The target is a DUF4189 domain-containing protein from an unclassified Lysobacter.

Target sequence: MGAPSAGQPSQPRGPQWQSRFGAMSIDYTRGKLGTASNMANTRKAEKAAIAQCRANGGDDSSCKKNLLSWGNGCGVVAWGASFAAMRSGASVDAAAGEALQVCGQNTGDCQIYYSGCSYPVQY

Starting minibinder sequence: MKKKTWEEIFKIADKMQKELNGFVPDENLTPEQQKEYDEKYEKLDKFYDENIPEFLDFLEKQQ

All structures and binding outcomes here are predicted from models of the binder with its target, and none is measured.

What does K18V, in the binder's first helix, do to the starting design? It is predicted to be neutral, and is not kept. The lysine only grazes target L68, and the shorter valine makes no lasting contact, so there seems to be little to lose or gain.

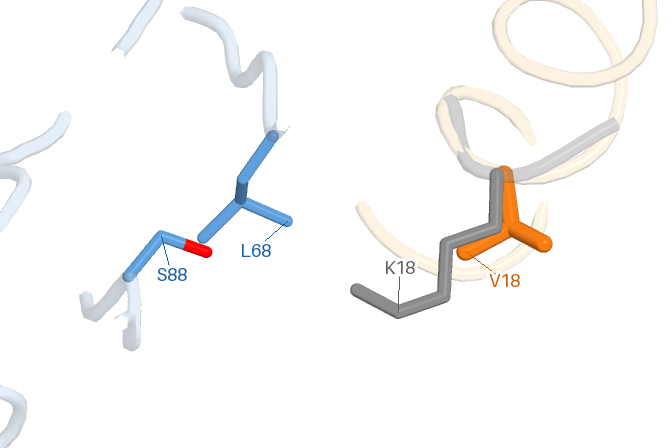
K18V beside target L68 and S88, with the old side chain gray, the new one orange and target residues blue. Dashes in these pictures mark polar contacts in a single prediction; the discussion ignores those that don't recur across predictions.

How does F23Y/E27K, in the loop between the binder's helices, compare? Predicted affinity is about the same, so the starting design stays. Both original residues merely brush target R43, and neither replacement holds a contact. Even the charge reversal probably has little to act on in this pose.

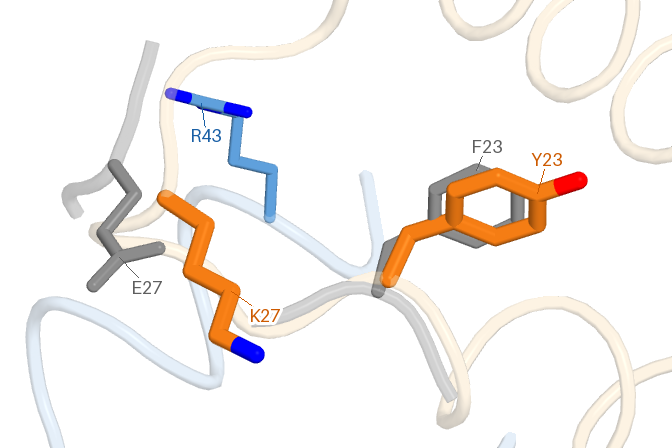
F23Y and E27K with target R43.

What happens with D26Y in the loop and I52M in the second helix? The modelled interface improves, making this the best design so far. Binder D26 rested against target K64, whereas the tyrosine lies against R43, and an aromatic ring is a good partner for arginine's flat, charged end. The methionine keeps the isoleucine's contacts with target W17 and P120. Elsewhere, binder D14 gains a hydrogen bond to target S88, and binder N21 switches its bond from S69 to E46. This step cannot divide the credit between the two changes.

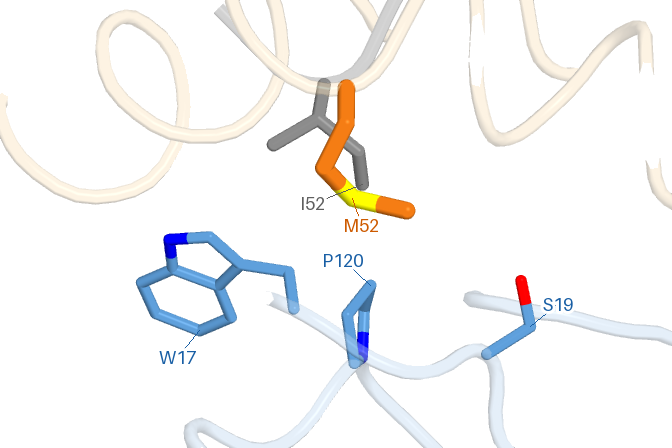
I52M with target W17, S19 and P120.

Where does Y37S/F55L/L56M/F58Y, all in the second helix, take that design? Predicted binding is weaker, and the changes are dropped. The serine hydrogen-bonds to target R43, which the tyrosine only skimmed, and M56 adds P120 to the leucine's contact with W17. But the pose shifts. Binder position 55 leaves target W17, Y119 and P120 for N72, position 58 moves from Y119 to A90, and binder W6 and F10 lose interactions with N72. Giving up the aromatic packing of F55 may be costly, though no change is tested alone.

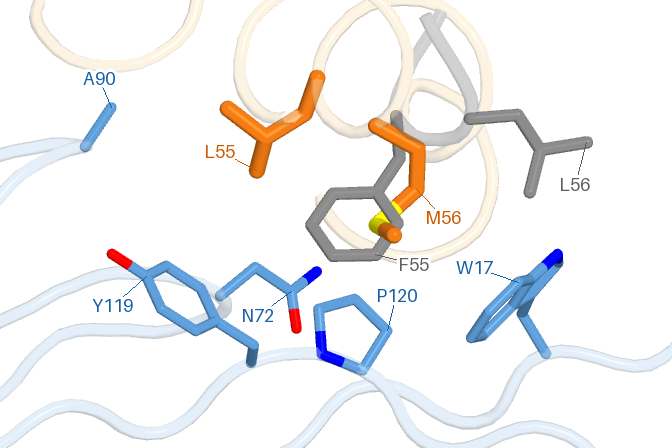
F55L and L56M with target W17, N72, A90, Y119 and P120.

Can glutamine stand in for tyrosine in Y48Q, also on the second helix? The result is a poorer predicted binder and is set aside. Binder Y48 packs against target F21, G71 and N72 while hydrogen-bonding to the backbone of G71. Glutamine makes only glancing contact there, and binder W6 also loses its bond to the N72 backbone. The site appears to need a broad ring with a hydrogen-bonding tip.

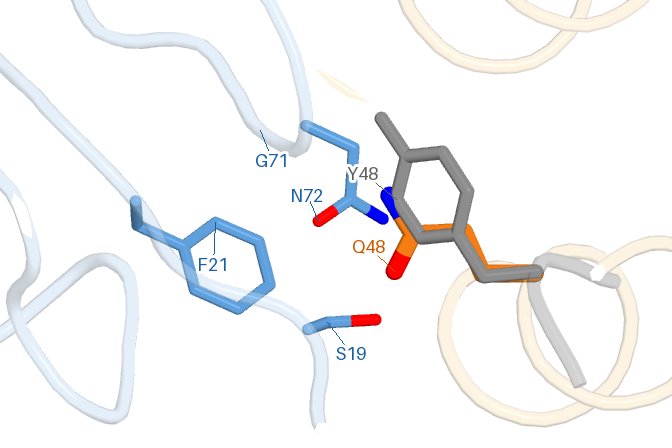
Y48Q with target S19, F21, G71 and N72.

What if the same change comes with a second, as Y48Q/P53D? Predicted affinity again falls below that of the best design so far, which stays. The aspartate forms a salt bridge with target R13, where the proline had no stable contact. That ion pair apparently cannot make up for the tyrosine's lost packing and hydrogen bond.

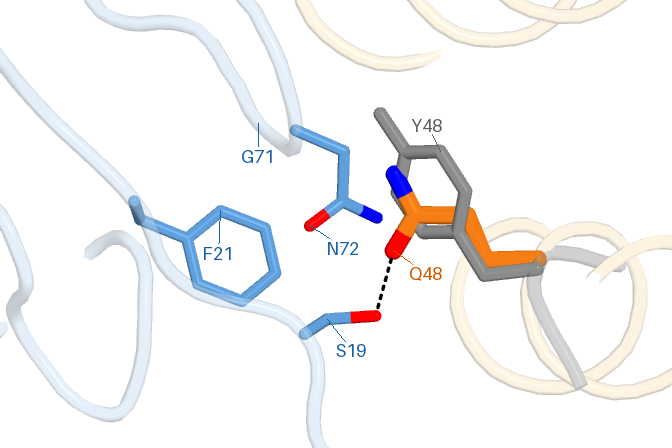
Y48Q, from the Y48Q/P53D design, with target S19, F21, G71 and N72.

Does K18L make a difference in the first helix? Predicted binding is essentially unchanged, and the lysine remains. It lightly touches target L68 and S88, while leucine finds no regular partner. As with valine, a hydrophobic side chain gains nothing, suggesting that this position is peripheral.

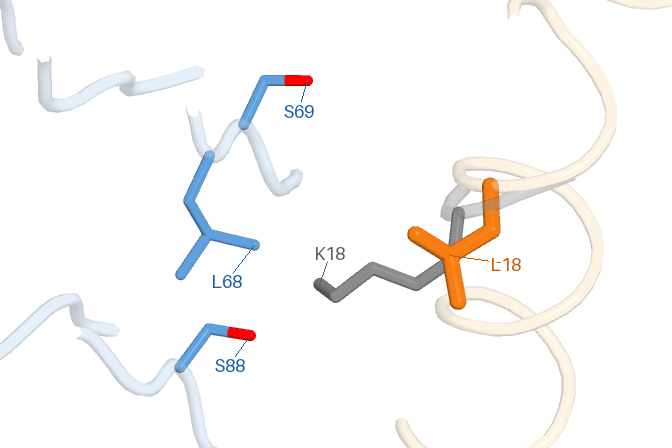
K18L with target L68, S69 and S88.

How does the design respond to Y26E/Y48S? The modelled interface deteriorates, so neither change is carried forward. Despite its opposite charge, the glutamate hardly meets target R43, against which the tyrosine packed. The small serine just grazes target S19 and N72, losing both the ring's packing and its bond to G71. That fits the Y48Q result, but either change could contribute.

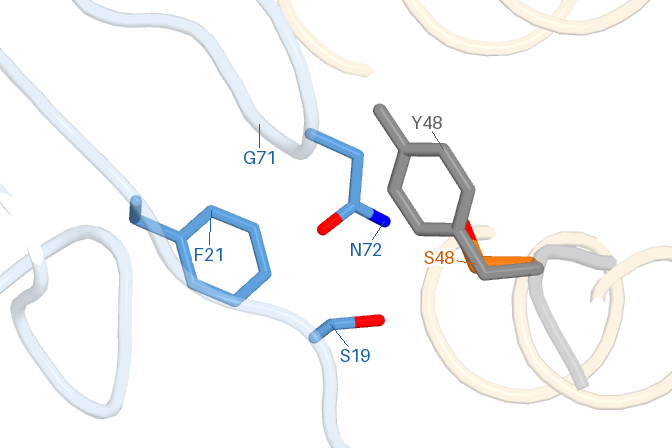
Y48S with target S19, F21, G71 and N72.

What comes of Q17N/N21S/D49Q/E54A, spread over both helices and the loop? Predicted affinity increases, and this becomes the best design so far. Binder S21 keeps the asparagine's hydrogen bond to target E46, adds one to S69, and bonds to R43 through its backbone. Binder Q49 reaches the backbone of target W17, where the aspartate had no lasting contact. In contrast, the shorter N17 gives up the glutamine's bonds to target T42 and S69, and position 54 stays out of contact. The new bonds at 21 and 49 plausibly outweigh the losses, but the four changes are only seen together.

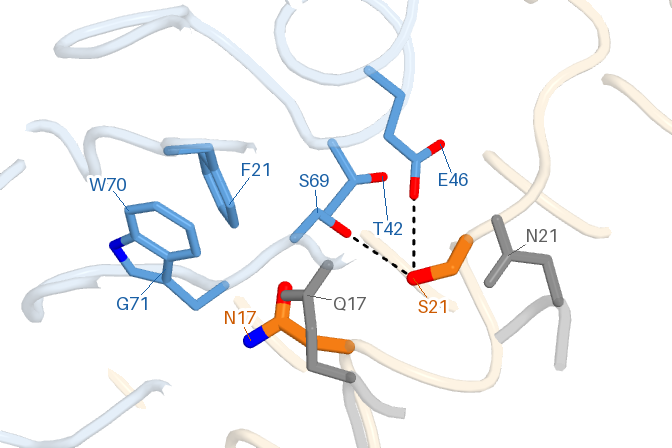
Q17N and N21S with target F21, T42, E46, S69, W70 and G71.

How does I12E/S21N/V24T/Y48F fare against this new design? The combination is predicted to be deleterious and is discarded. Restoring asparagine at binder position 21 loses the serine's hydrogen bonds, and T24 lacks the backbone bond that valine made to target R43. Phenylalanine still packs against target F21, G71 and N72, but has no hydroxyl to offer the G71 backbone. Position 12 is out of contact either way. Lost hydrogen bonds are a likely cause, although no single one can be blamed.

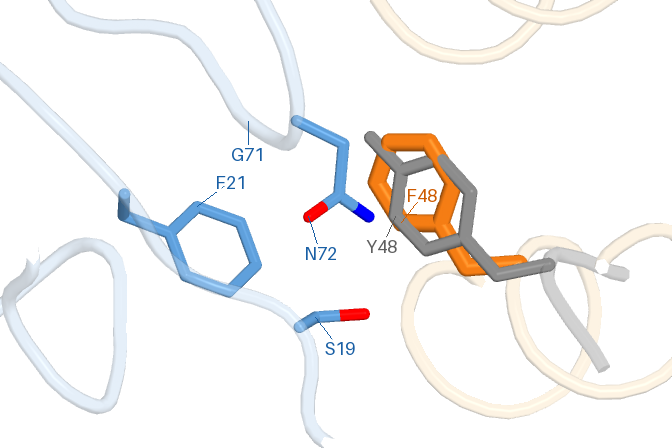
Y48F with target S19, F21, G71 and N72.

What is the effect of three loop changes and one in the second helix, F23Y/P25F/L29I/F58R? Predicted binding is far weaker, and the best design so far stands. Binder position 23 exchanges packing on target K64 for a backbone bond to R43, position 25 moves from K47 to K64 and L67, and position 29 stays against R43. Binder E27 loses its salt bridge to target K47. Meanwhile, R58 gives up the phenylalanine's packing on target S91 and Y119. F23Y was part of a neutral pair earlier, so removing the loop's rigid proline or the ring at 58 seems more suspect, though neither is isolated.

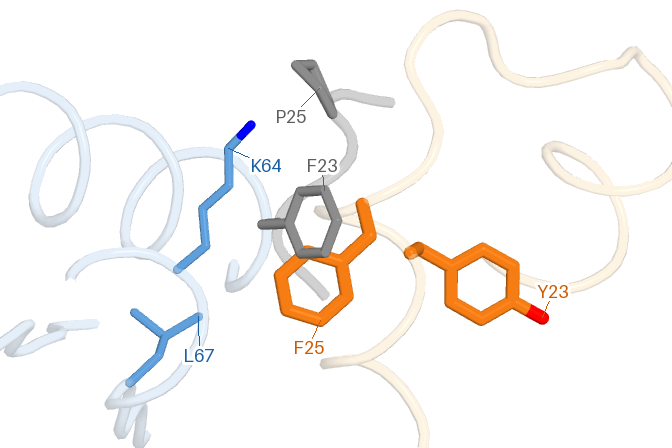
F23Y and P25F with target K64 and L67, the old binder laid onto the new pose.

What follows from Y41H/D45P in the second helix? This is a much poorer predicted binder, and it goes no further. Binder Y41 packs against target F21 and hydrogen-bonds to the A40 backbone, and the smaller histidine does neither. Binder D45 only brushed target S19, so the proline loses little contact, but it lacks the backbone NH that a helix relies on. Lost packing, a strained helix or both could explain the drop.

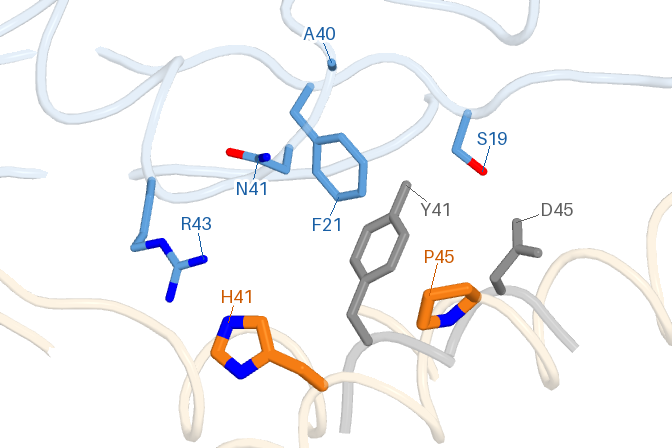
Y41H and D45P with target S19, F21, A40, N41 and R43.

What about Y26D alone, which restores the starting residue in the loop? Predicted affinity decreases, so the tyrosine stays. In this comparison it only lightly touches target R43, while aspartate forms a salt bridge with K64. However, binder F23 loses its packing on K64, and binder E27 loses its salt bridge to K47. The tyrosine may therefore matter more for the loop's arrangement than for its own contact.

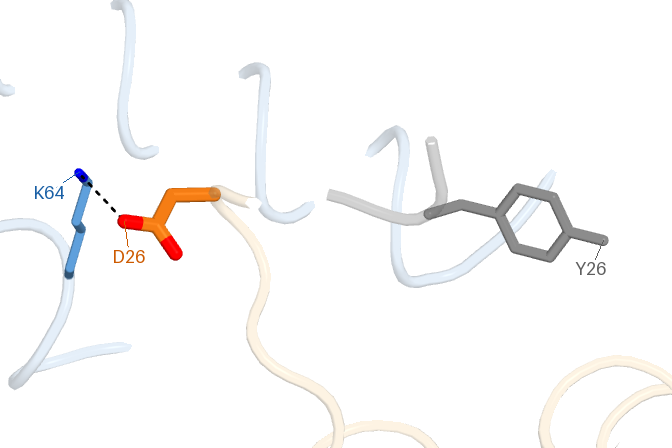
Y26D with target K64, the old binder laid onto the new pose.

How does S21Q/M52L, in the loop and second helix, turn out? The modelled interface deteriorates sharply, and both changes are rejected. Glutamine keeps the backbone bond to target R43, but packs against E46 instead of hydrogen-bonding to it, and bonds to the backbone of S69. Leucine retains target W17 but loses P120, which both isoleucine and methionine reached. These modest differences do not fully explain so large a fall.

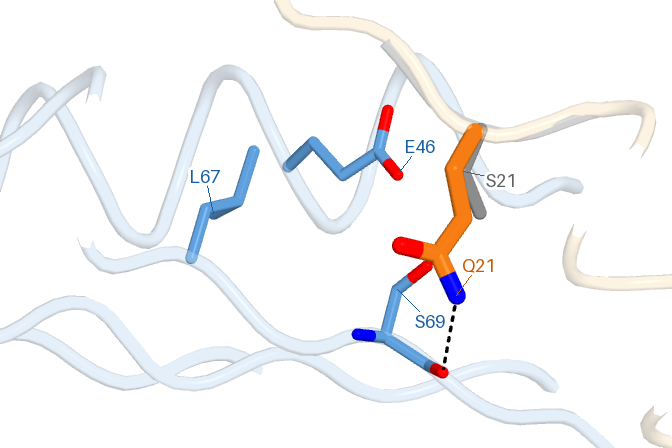
S21Q with target E46, L67 and S69.

What does a charged residue do in L56E, near the end of the second helix? It is predicted to be beneficial, giving a new best design so far. Leucine simply packed against target W17, whereas glutamate both packs against it and forms a hydrogen bond. Its carbon stem can lie along the ring while its carboxylate accepts a bond from the indole NH, which probably explains the gain. Other bonds shift too: binder D14 gains target S88 and binder N17 gains S69, while binder S21 loses E46 and S69.

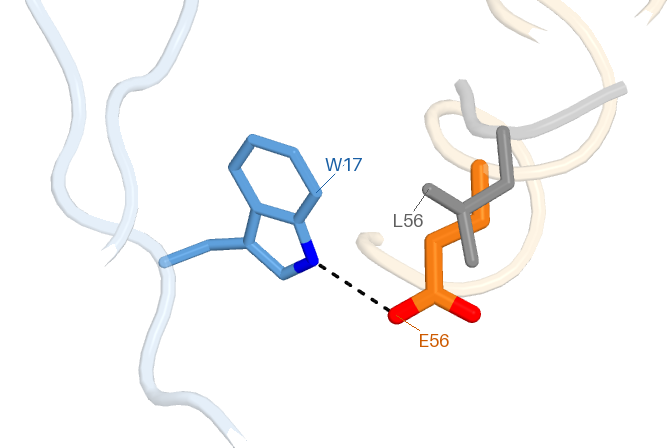
L56E with target W17.

What happens when V24A shortens a side chain in the loop? Predicted binding is weaker, so valine is retained. It only grazes target E46, and alanine has no stable contact. Farther off, binder N17 loses its bonds to target S69, and binder E7 leaves A90. The direct contact explains little, so valine may instead help to shape the loop.

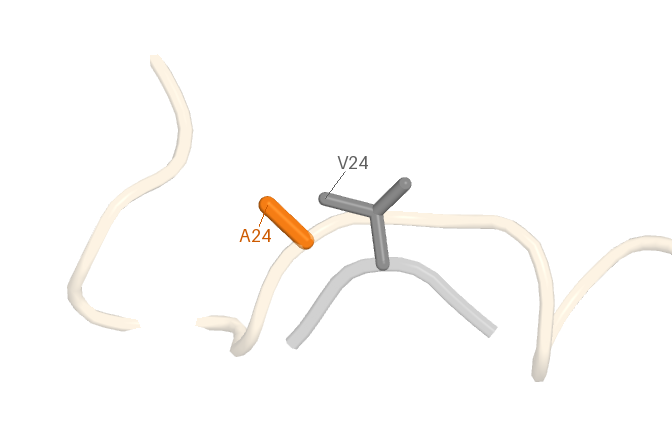
V24A, with no target residue close enough to be drawn.

The best design overall carries Q17N/N21S/D26Y/D49Q/I52M/E54A/L56E. It is a far better predicted binder than the starting design, and its interface is modelled with confidence.

Final sequence: MKKKTWEEIFKIADKMNKELSGFVPYENLTPEQQKEYDEKYEKLDKFYQENMPAFEDFLEKQQ

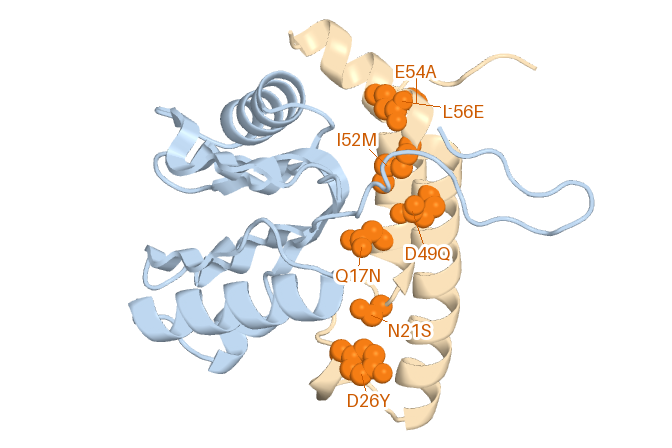
The whole final complex, with the target pale blue, the binder pale orange and side chains that differ from the start as orange spheres.

Against this target, the predictions favor aromatic packing supported by hydrogen bonds. Tyrosine suits binder position 48, covering target F21, G71 and N72 and bonding to the G71 backbone, with binder Y41 also against F21. Binder W6 and F10, never varied, cover the target surface around N72 and S88 to A90. The target's W17, Y119 and P120 patch is best served by binder M52, F55 and F58, with Q49 and E56 supplying hydrogen bonds to W17. In the binder's loop, the predictions favor tyrosine at 26 beside target R43 and valine at 24 and, less certainly, a small serine at 21 and proline at 25. They argue against removing the ring or hydroxyl at 48, placing proline within the second helix, or trading a packed aromatic residue for a salt bridge, and they show no benefit from valine or leucine at 18.